A glutamine sits in the turn between two strands of the target, an MmcQ/YjbR family DNA-binding protein from Methylobacterium. The site takes in that turn, its flanking strands and a neighboring patch bearing arginines, and the starting 90-residue minibinder meets it with a loop and a helix.

Target sequence: MSRRTARSLPGVEERITAQGPAFRVGRKLLARLDQDGVSLLVGVCADEREMLIEAEPRTFSDTGCRQSHLRLRVHLAYVDERTLQRILWQSWRERAPKRLQQRSAGP

Starting binder: NPDERRIKIEVDPEGVPEGYKVSVNAVRKKDGLTDVDITVEDPNGRVVVEIELRGDLKRVRMRARPDASQEAIKAAEQIANNIARYLRSQ

Structure prediction before any mutation:
């Protein structure tokens, strides 16, 4: 489910990292499957990350890795599909080149 | 072999112990990866763990220094497991 959703984003390429499948737009990673195999790591701005964790702390957590921009951990068993789509589109908007965004209408 | 390409596999800092460096090199053939080499360097630049995946990524050999930290060994093993899980049958 999450893999298919990420691949549908405009200009997104799936890349294989040593830790698992990852999704990149331009030169930036927007998401990666966590090594636990049941979570997705997603990059969103700090304000959105904090809000999500506060609202649903069993679904969302902070990875705590200061060297990584993929700081939002999303527990795939608990997250609603529409919420995951929205989060992935937000990550994409924060990372995609402006020319690509001008040509694309995301949800 | 002209039908093989050497590639470096990207390693995300998430899941690598702070101060350590993990390098993953592989040979790509038509339908997947073969011959994967994983090296872990400690903060002083010493190679402390090496893992080789061979035989369609089914044979695993690990070499670790006697003083390698358990954190480094676990990180290397987890990466090897993920490569076998996600990359063997692409």
């Amino acid at each position: 489910m999450s893999r298919r959703t990420a691949r549908s984003l405009p200009g997104v390429e799936e890349r294989i990292t040593a830790q698992g499948p990852a999704f990149r737009v331009g030169r930036k990673l927007l998401a990666r499957l966590d090594q636990d195999g049941v979570s997705l790591l997603v990059g969103v701005c700090a304000d959105e990350r904090e809000m999500l964790i506060e609202a649903e702390p069993r679904t969302f957590s902070d990875t705590g890795c200061r060297q990584s921009h993929l700081r939002l951990r999303v527990h795939l068993a608990y997250v609603d599909e529409r919420t995951l789509q929205r989060i992935l589109w937000q990550s994409w908007r924060e990372r995609a080149p402006k020319r690509l965004q001008q040509r694309s209408a995301g949800p | 072999n002209p039908d093989e390409r050497r590639i470096k596999i990207e390693v995300d800092p998430e899941g690598v112990p702070e101060g350590y460096k993990v390098s993953v090199n592989a040979v790509r053939k038509k339908d997947g990866l073969t011959d994967v080499d994983i090296t872990v360097e400690d903060p002083n630049g010493r190679v402390v763990v090496e893992i080789e995946l061979r035989g369609d990524l089914k044979r695993v050999r690990m070499r670790a220094r006697p003083d390698a930290s358990q954190e480094a060994i676990k990180a290397a093993e987890q990466i090897a497991n993920n490569i076998a899980r996600y990359l063997r049958s692409q």

All structures and effects here are computed, not measured, by comparing predicted interfaces. Each mutant is built from and judged against the incumbent, the best design up to that point.

## Mutant 1: positions 34 and 86

Changing the binder's threonine 34 to valine and tyrosine 86 to valine is predicted to weaken binding. Thr34 has no lasting contact with the target, whereas Tyr86 lies against target Gly20 and Pro21. Valine is probably too short to replace that ring, but the mutant yields no reliable complex and neither substitution is tested alone.

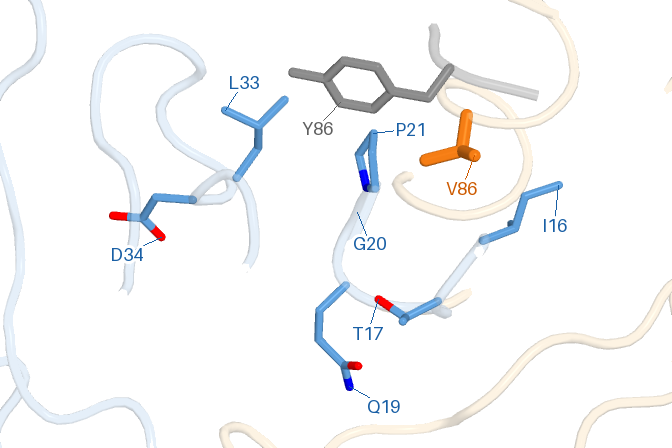
Tyrosine 86 to valine near target Ile16, Gly20 and Pro21, with the old side chain gray, the new one orange and target residues blue. Each close-up shows one of several predicted models, with close polar atoms joined by dashes; a bond that most other predictions lack is treated as absent in the text.

## Mutant 2: positions 16 and 82

Valine 16 to alanine with asparagine 82 to methionine is strongly disfavored by the calculation. Binder Val16 only grazes target Gln19, while Asn82 rests against Gln19 and Gln35 and hydrogen-bonds to the latter. A long nonpolar side chain may fit poorly between these glutamines, though the mutant cannot be placed with confidence and the alanine may share the blame.

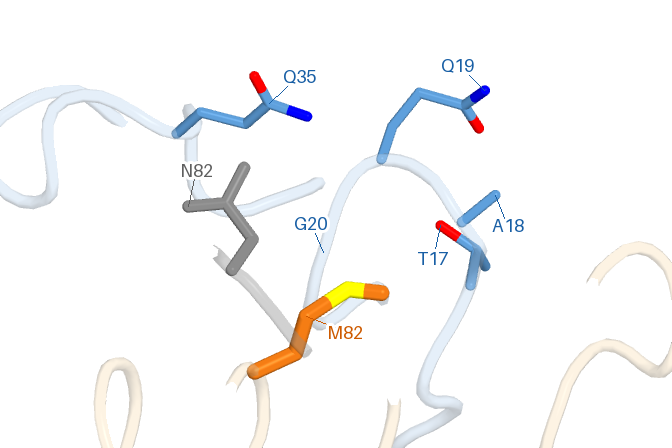
Asparagine 82 to methionine, with target Ala18, Gln19 and Gln35.

## Mutant 3: position 79

Isoleucine 79 to aspartate gives a poorer predicted binder. The isoleucine, on the binder's helix, just brushes target Ala18 and Gln35, yet without it no dependable binding mode emerges. A carboxylate here may be partly shielded from water with nothing to pair with, or may disturb the binder's own fold.

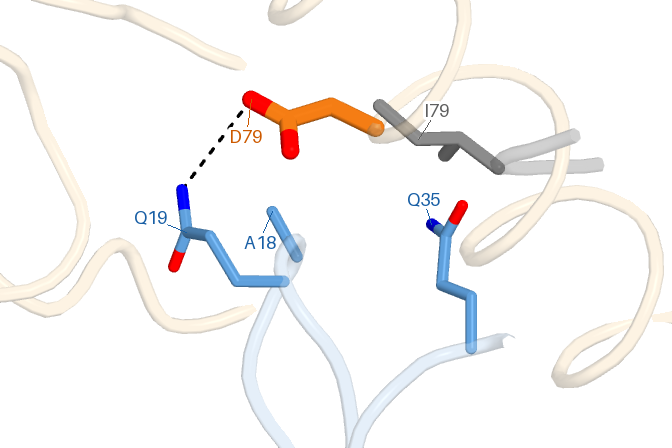
Isoleucine 79 to aspartate beside target Ala18, Gln19 and Gln35.

## Mutant 4: position 75

Alanine 75 to methionine leaves predicted binding about the same. Neither side chain holds a contact with the target. Elsewhere, binder Ile79 and Ile83 settle onto target Ala18, Tyr86 trades target Gly20 and Pro21 for Ile16, and Glu10 leaves target Thr17. Contacts can evidently shuffle without any net benefit.

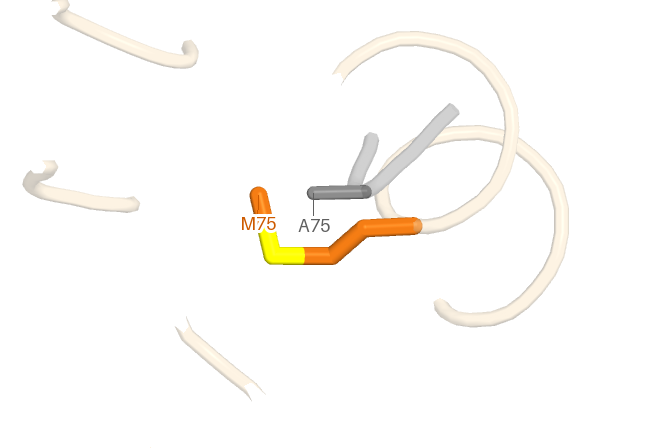
Alanine 75 to methionine, with no target residue close enough to draw.

## Mutant 5: position 14

The calculation heavily disfavors glutamate 14 to lysine. Binder Glu14 forms a salt bridge with target Arg73, lies against Leu41, Thr63 and Cys65, and makes a backbone hydrogen bond to Gln19. Lysine in the same place would face the arginine with a like charge, which plausibly explains why no convincing complex forms.

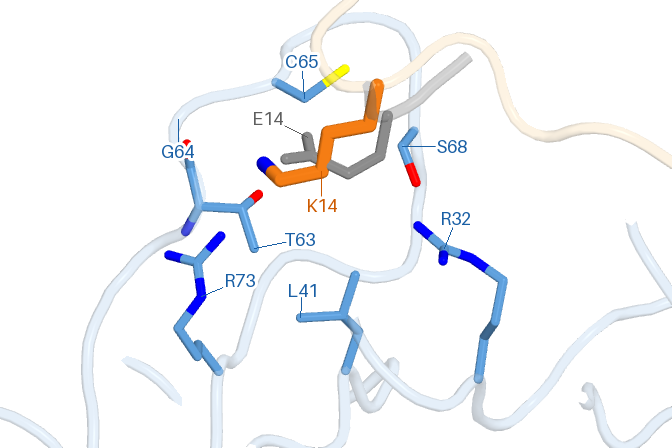
Glutamate 14 to lysine, laid onto the earlier design's pose, near target Arg32, Leu41, Thr63, Cys65 and Arg73.

## Mutant 6: positions 11 and 82

Valine 11 to alanine plus asparagine 82 to aspartate makes a much poorer predicted binder. Binder Val11 lightly touches target Ala18 and Gln19. Aspartate keeps the shape of Asn82 but adds a charge and can no longer donate a side-chain hydrogen bond to the target's glutamines. Either change could matter, and the modelled complex is too uncertain to say which.

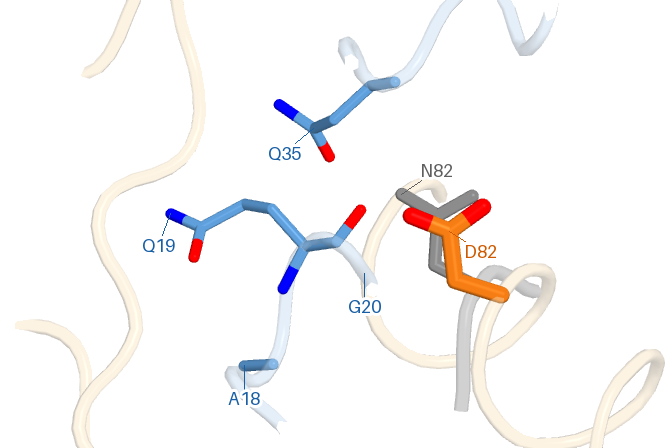
Asparagine 82 to aspartate, laid onto the earlier design's pose, with target Gln19 and Gln35.

## Mutant 7: positions 10 and 14

With glutamate 10 to proline and glutamate 14 to leucine, predicted binding is essentially unchanged, but the binder docks differently. Originally Glu10 touches target Thr17 and pairs backbone to backbone with Ala18. Now Pro10 sits against target Arg15 and pairs with Ile16, while Leu14, having lost the Arg73 salt bridge, takes over the Ala18 pairing and leans on Thr17 and Gln19.

The loop has slid along the target strand, so this does not show that leucine suits the pocket Glu14 occupies. The starting design remains the incumbent.

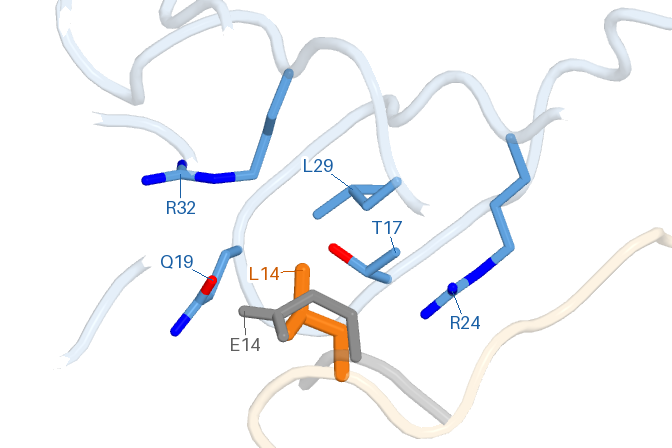
Glutamate 14 to leucine, with the old binder laid onto the new pose, near target Thr17, Gln19, Leu29 and Arg32.

## Mutant 8: position 9

Shortening isoleucine 9 to valine is predicted to weaken binding. Binder Ile9 lies against target Thr17 and Ala18, and the valine mutant has no trustworthy placement. Only one carbon is lost, which suggests that this end of the loop depends on a snug hydrophobic fit.

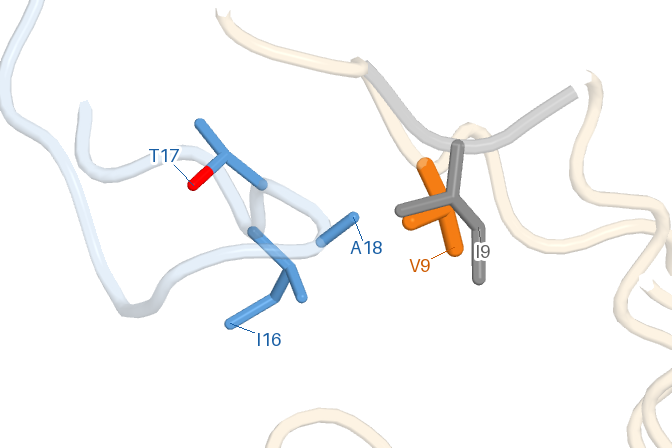
Isoleucine 9 to valine next to target Ile16, Thr17 and Ala18.

## Mutant 9: position 83

Isoleucine 83 to leucine is favored by the calculation. Where isoleucine hardly reaches target Ala18, leucine rests on it, as binder Val11 and Ile79 now do too. Tyr86 gains target Ile16 as Leu87 loses it, and Glu10 leaves target Thr17.

Leucine branches farther from the backbone and generally suits helices better, so it may close the packing around the small alanine more comfortably. Similar contacts bring no gain in mutant 4, however, so they are not the whole explanation. Leu83 is carried forward.

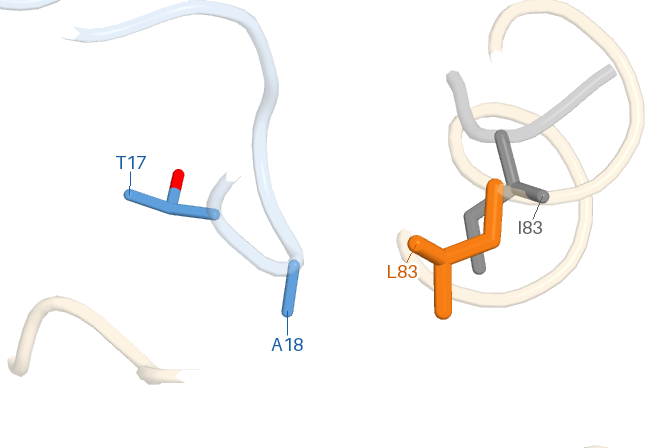
Isoleucine 83 to leucine, with target Thr17 and Ala18.

## Mutant 10: positions 10 and 23

Together, glutamate 10 to tyrosine and serine 23 to threonine are predicted to strengthen binding. In the incumbent, Glu10 touches target Leu29 and pairs with the Ala18 backbone. Tyrosine keeps both interactions and covers Thr17 as well. Binder Leu83 also reaches target Ile16, and Tyr86 hydrogen-bonds to the target's own Glu14.

An aromatic ring seems a good cover for the threonine and leucine. Position 23 stays clear of the target, but threonine could help by steadying its strand, so the credit cannot be divided. Both substitutions join the incumbent.

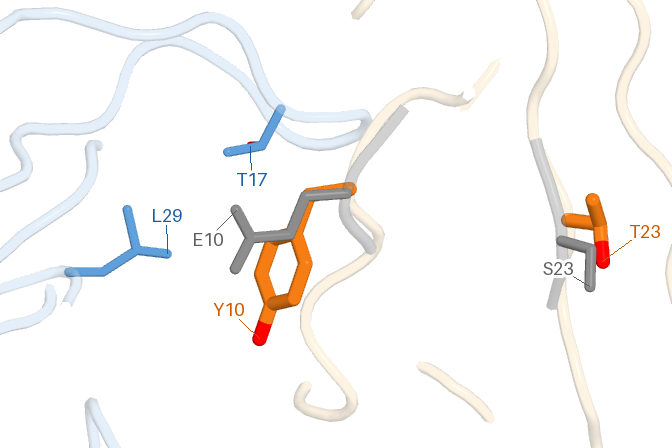
Glutamate 10 to tyrosine and serine 23 to threonine, with target Thr17 and Leu29.

## Mutant 11: positions 10 and 12

Tyrosine 10 to methionine with aspartate 12 to leucine is predicted to weaken binding sharply. Methionine keeps target Thr17 and the Ala18 pairing but lets go of Leu29. Leu12 retains the backbone bond to target Gln19 and touches Thr17, Gln19 and Leu29, but gives up the aspartate's salt bridge with Arg32 and hydrogen bond to Ser68.

The effects spread: binder Glu14 loses target Arg73 and Thr63, and Ile9 loses Ala18. New helix contacts with target Gln35 and Gly20 do not compensate. Hydrophobic contact looks like a poor trade for the charge pairs, although losing the ring may also count.

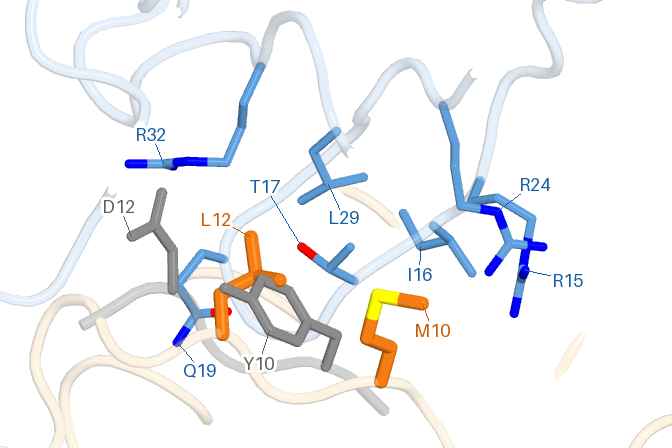
Aspartate 12 to leucine and tyrosine 10 to methionine, near target Thr17, Gln19, Leu29 and Arg32.

## Mutant 12: positions 77 and 78

Glutamate 77 to lysine and glutamine 78 to lysine produce a better predicted binder. Position 77 stays off the target, and Lys78 lies against target Gln35 as the glutamine did. Along the helix, Asn82 gains contact with target Gln19, including a hydrogen bond to its backbone, and Tyr86 regains Gly20. Leu83 loses target Ile16, and Tyr86 loses its bond to target Glu14.

Neither lysine forms a salt bridge with the target, so the benefit may come indirectly, from how the helix seats. Both are kept.

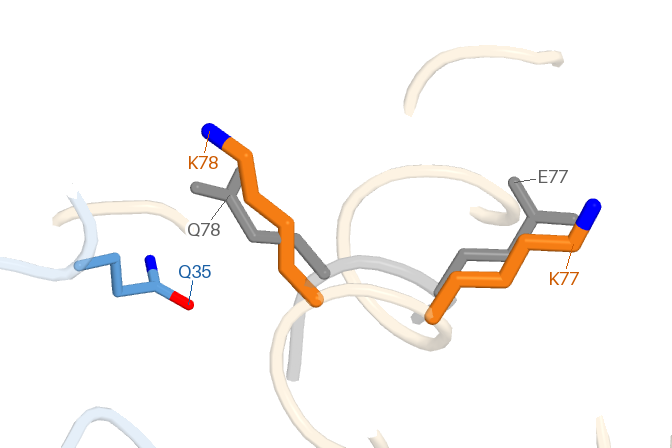
Glutamine 78 to lysine and glutamate 77 to lysine, with target Gln35.

## Mutant 13: positions 18 and 82

The calculation is indifferent to glutamate 18 to tyrosine combined with asparagine 82 to threonine. Binder Tyr18 skims target Gln67, which the glutamate did not reach. Thr82 stays against target Gln19 but lacks the hydrogen bonds to Gln19 and Gln35, and Tyr86 slips off target Gly20. Unless the tyrosine offsets a loss, those bonds are dispensable, and being small and neutral may matter more at 82. The incumbent stands.

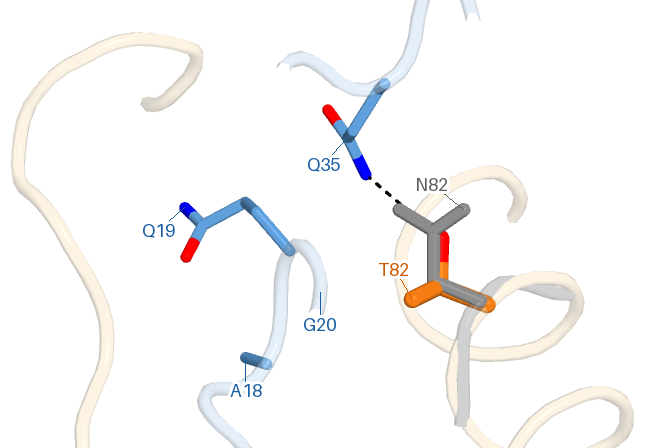
Asparagine 82 to threonine near target Gln19, Gly20 and Gln35.

## Mutant 14: positions 66 and 74

Proline 66 to glycine and lysine 74 to aspartate have no clear effect on predicted binding. Neither binder position engages the target before or after, consistent with even a charge reversal being tolerated away from the interface.

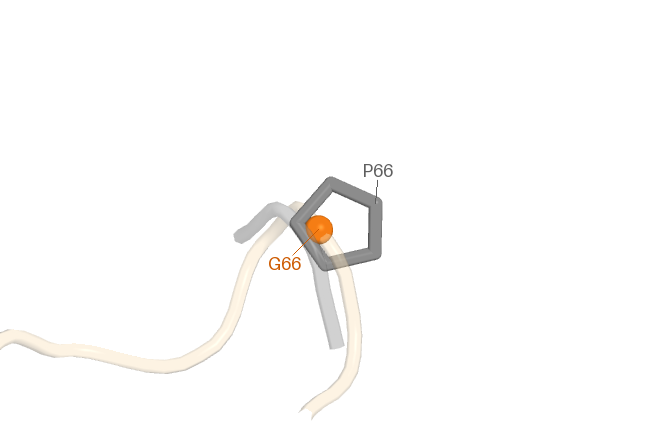
Proline 66 to glycine, with no target residue within drawing range.

## Mutant 15: positions 78 and 79

Lysine 78 to serine with isoleucine 79 to asparagine is strongly disfavored by the calculation. In the incumbent, Lys78 lies against target Gln35 and Ile79 against Ala18, while the mutant has no credible docking. As with aspartate earlier, a polar residue at 79 probably suits the alanine's methyl group poorly, though shortening 78 may add to the loss.

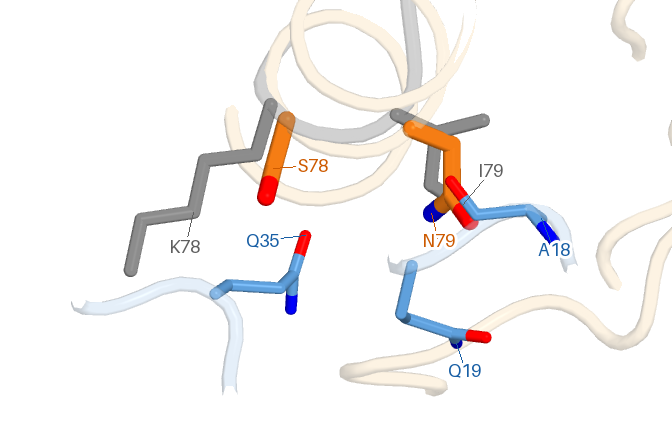
Isoleucine 79 to asparagine and lysine 78 to serine, laid onto the earlier design's pose, with target Ala18, Gln19 and Gln35.

## Mutant 16: position 66

On its own, proline 66 to glycine makes neither a better nor a poorer predicted binder. This binder loop position stays away from the target with either residue, and the proline is retained.

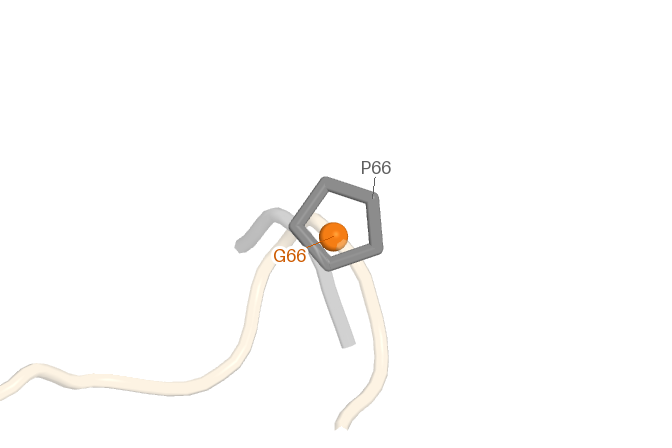
Proline 66 to glycine alone, again with no target residue near enough to show.

## What this target wants

The best design is mutant 12, which carries Tyr10, Thr23, Lys77, Lys78 and Leu83. It is a far better predicted binder than the start, with a confidently modelled interface.

Final binder: NPDERRIKIYVDPEGVPEGYKVTVNAVRKKDGLTDVDITVEDPNGRVVVEIELRGDLKRVRMRARPDASQEAIKAAKKIANNLARYLRSQ

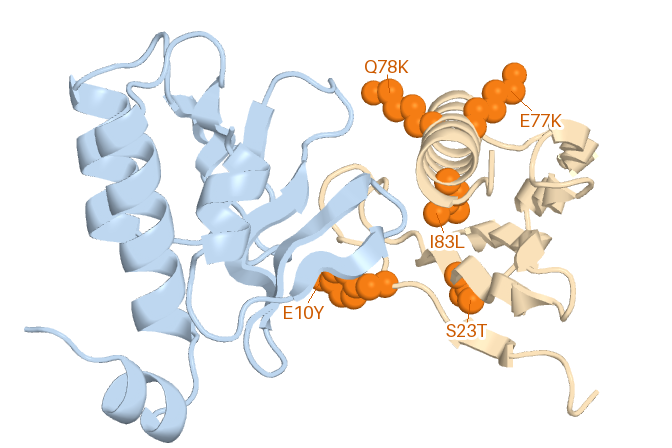
The final complex, with the target pale blue, the binder pale orange and side chains that differ from the start as orange spheres.

The predictions favor a binder loop whose backbone hydrogen-bonds to target Ala18 and Gln19, with isoleucine at 9 against Thr17 and Ala18 and, judging from paired substitutions, tyrosine at 10 over Thr17 and Leu29. In this binding mode they also favor acids at 12 and 14: Asp12 pairs with target Arg32, and Glu14 with Arg32 and Arg73, despite the like charge of target Asp34 nearby.

On the helix, they favor hydrophobic Ile79 beside target Ala18, leucine over isoleucine at 83, and probably a small, neutral polar residue at 82 against Gln19. Tyr86 covers target Ile16, Gly20 and Pro21, with Leu87 also on Ile16. Lys78 lies against target Gln35, though its benefit is seen only alongside Lys77.

The clearest things to avoid, according to the predictions, are lysine at 14, aspartate at 79 and trimming Ile9. Leucine at 12, asparagine at 79, methionine or aspartate at 82 and valine at 86 are also suspect, but each appears only with a second substitution.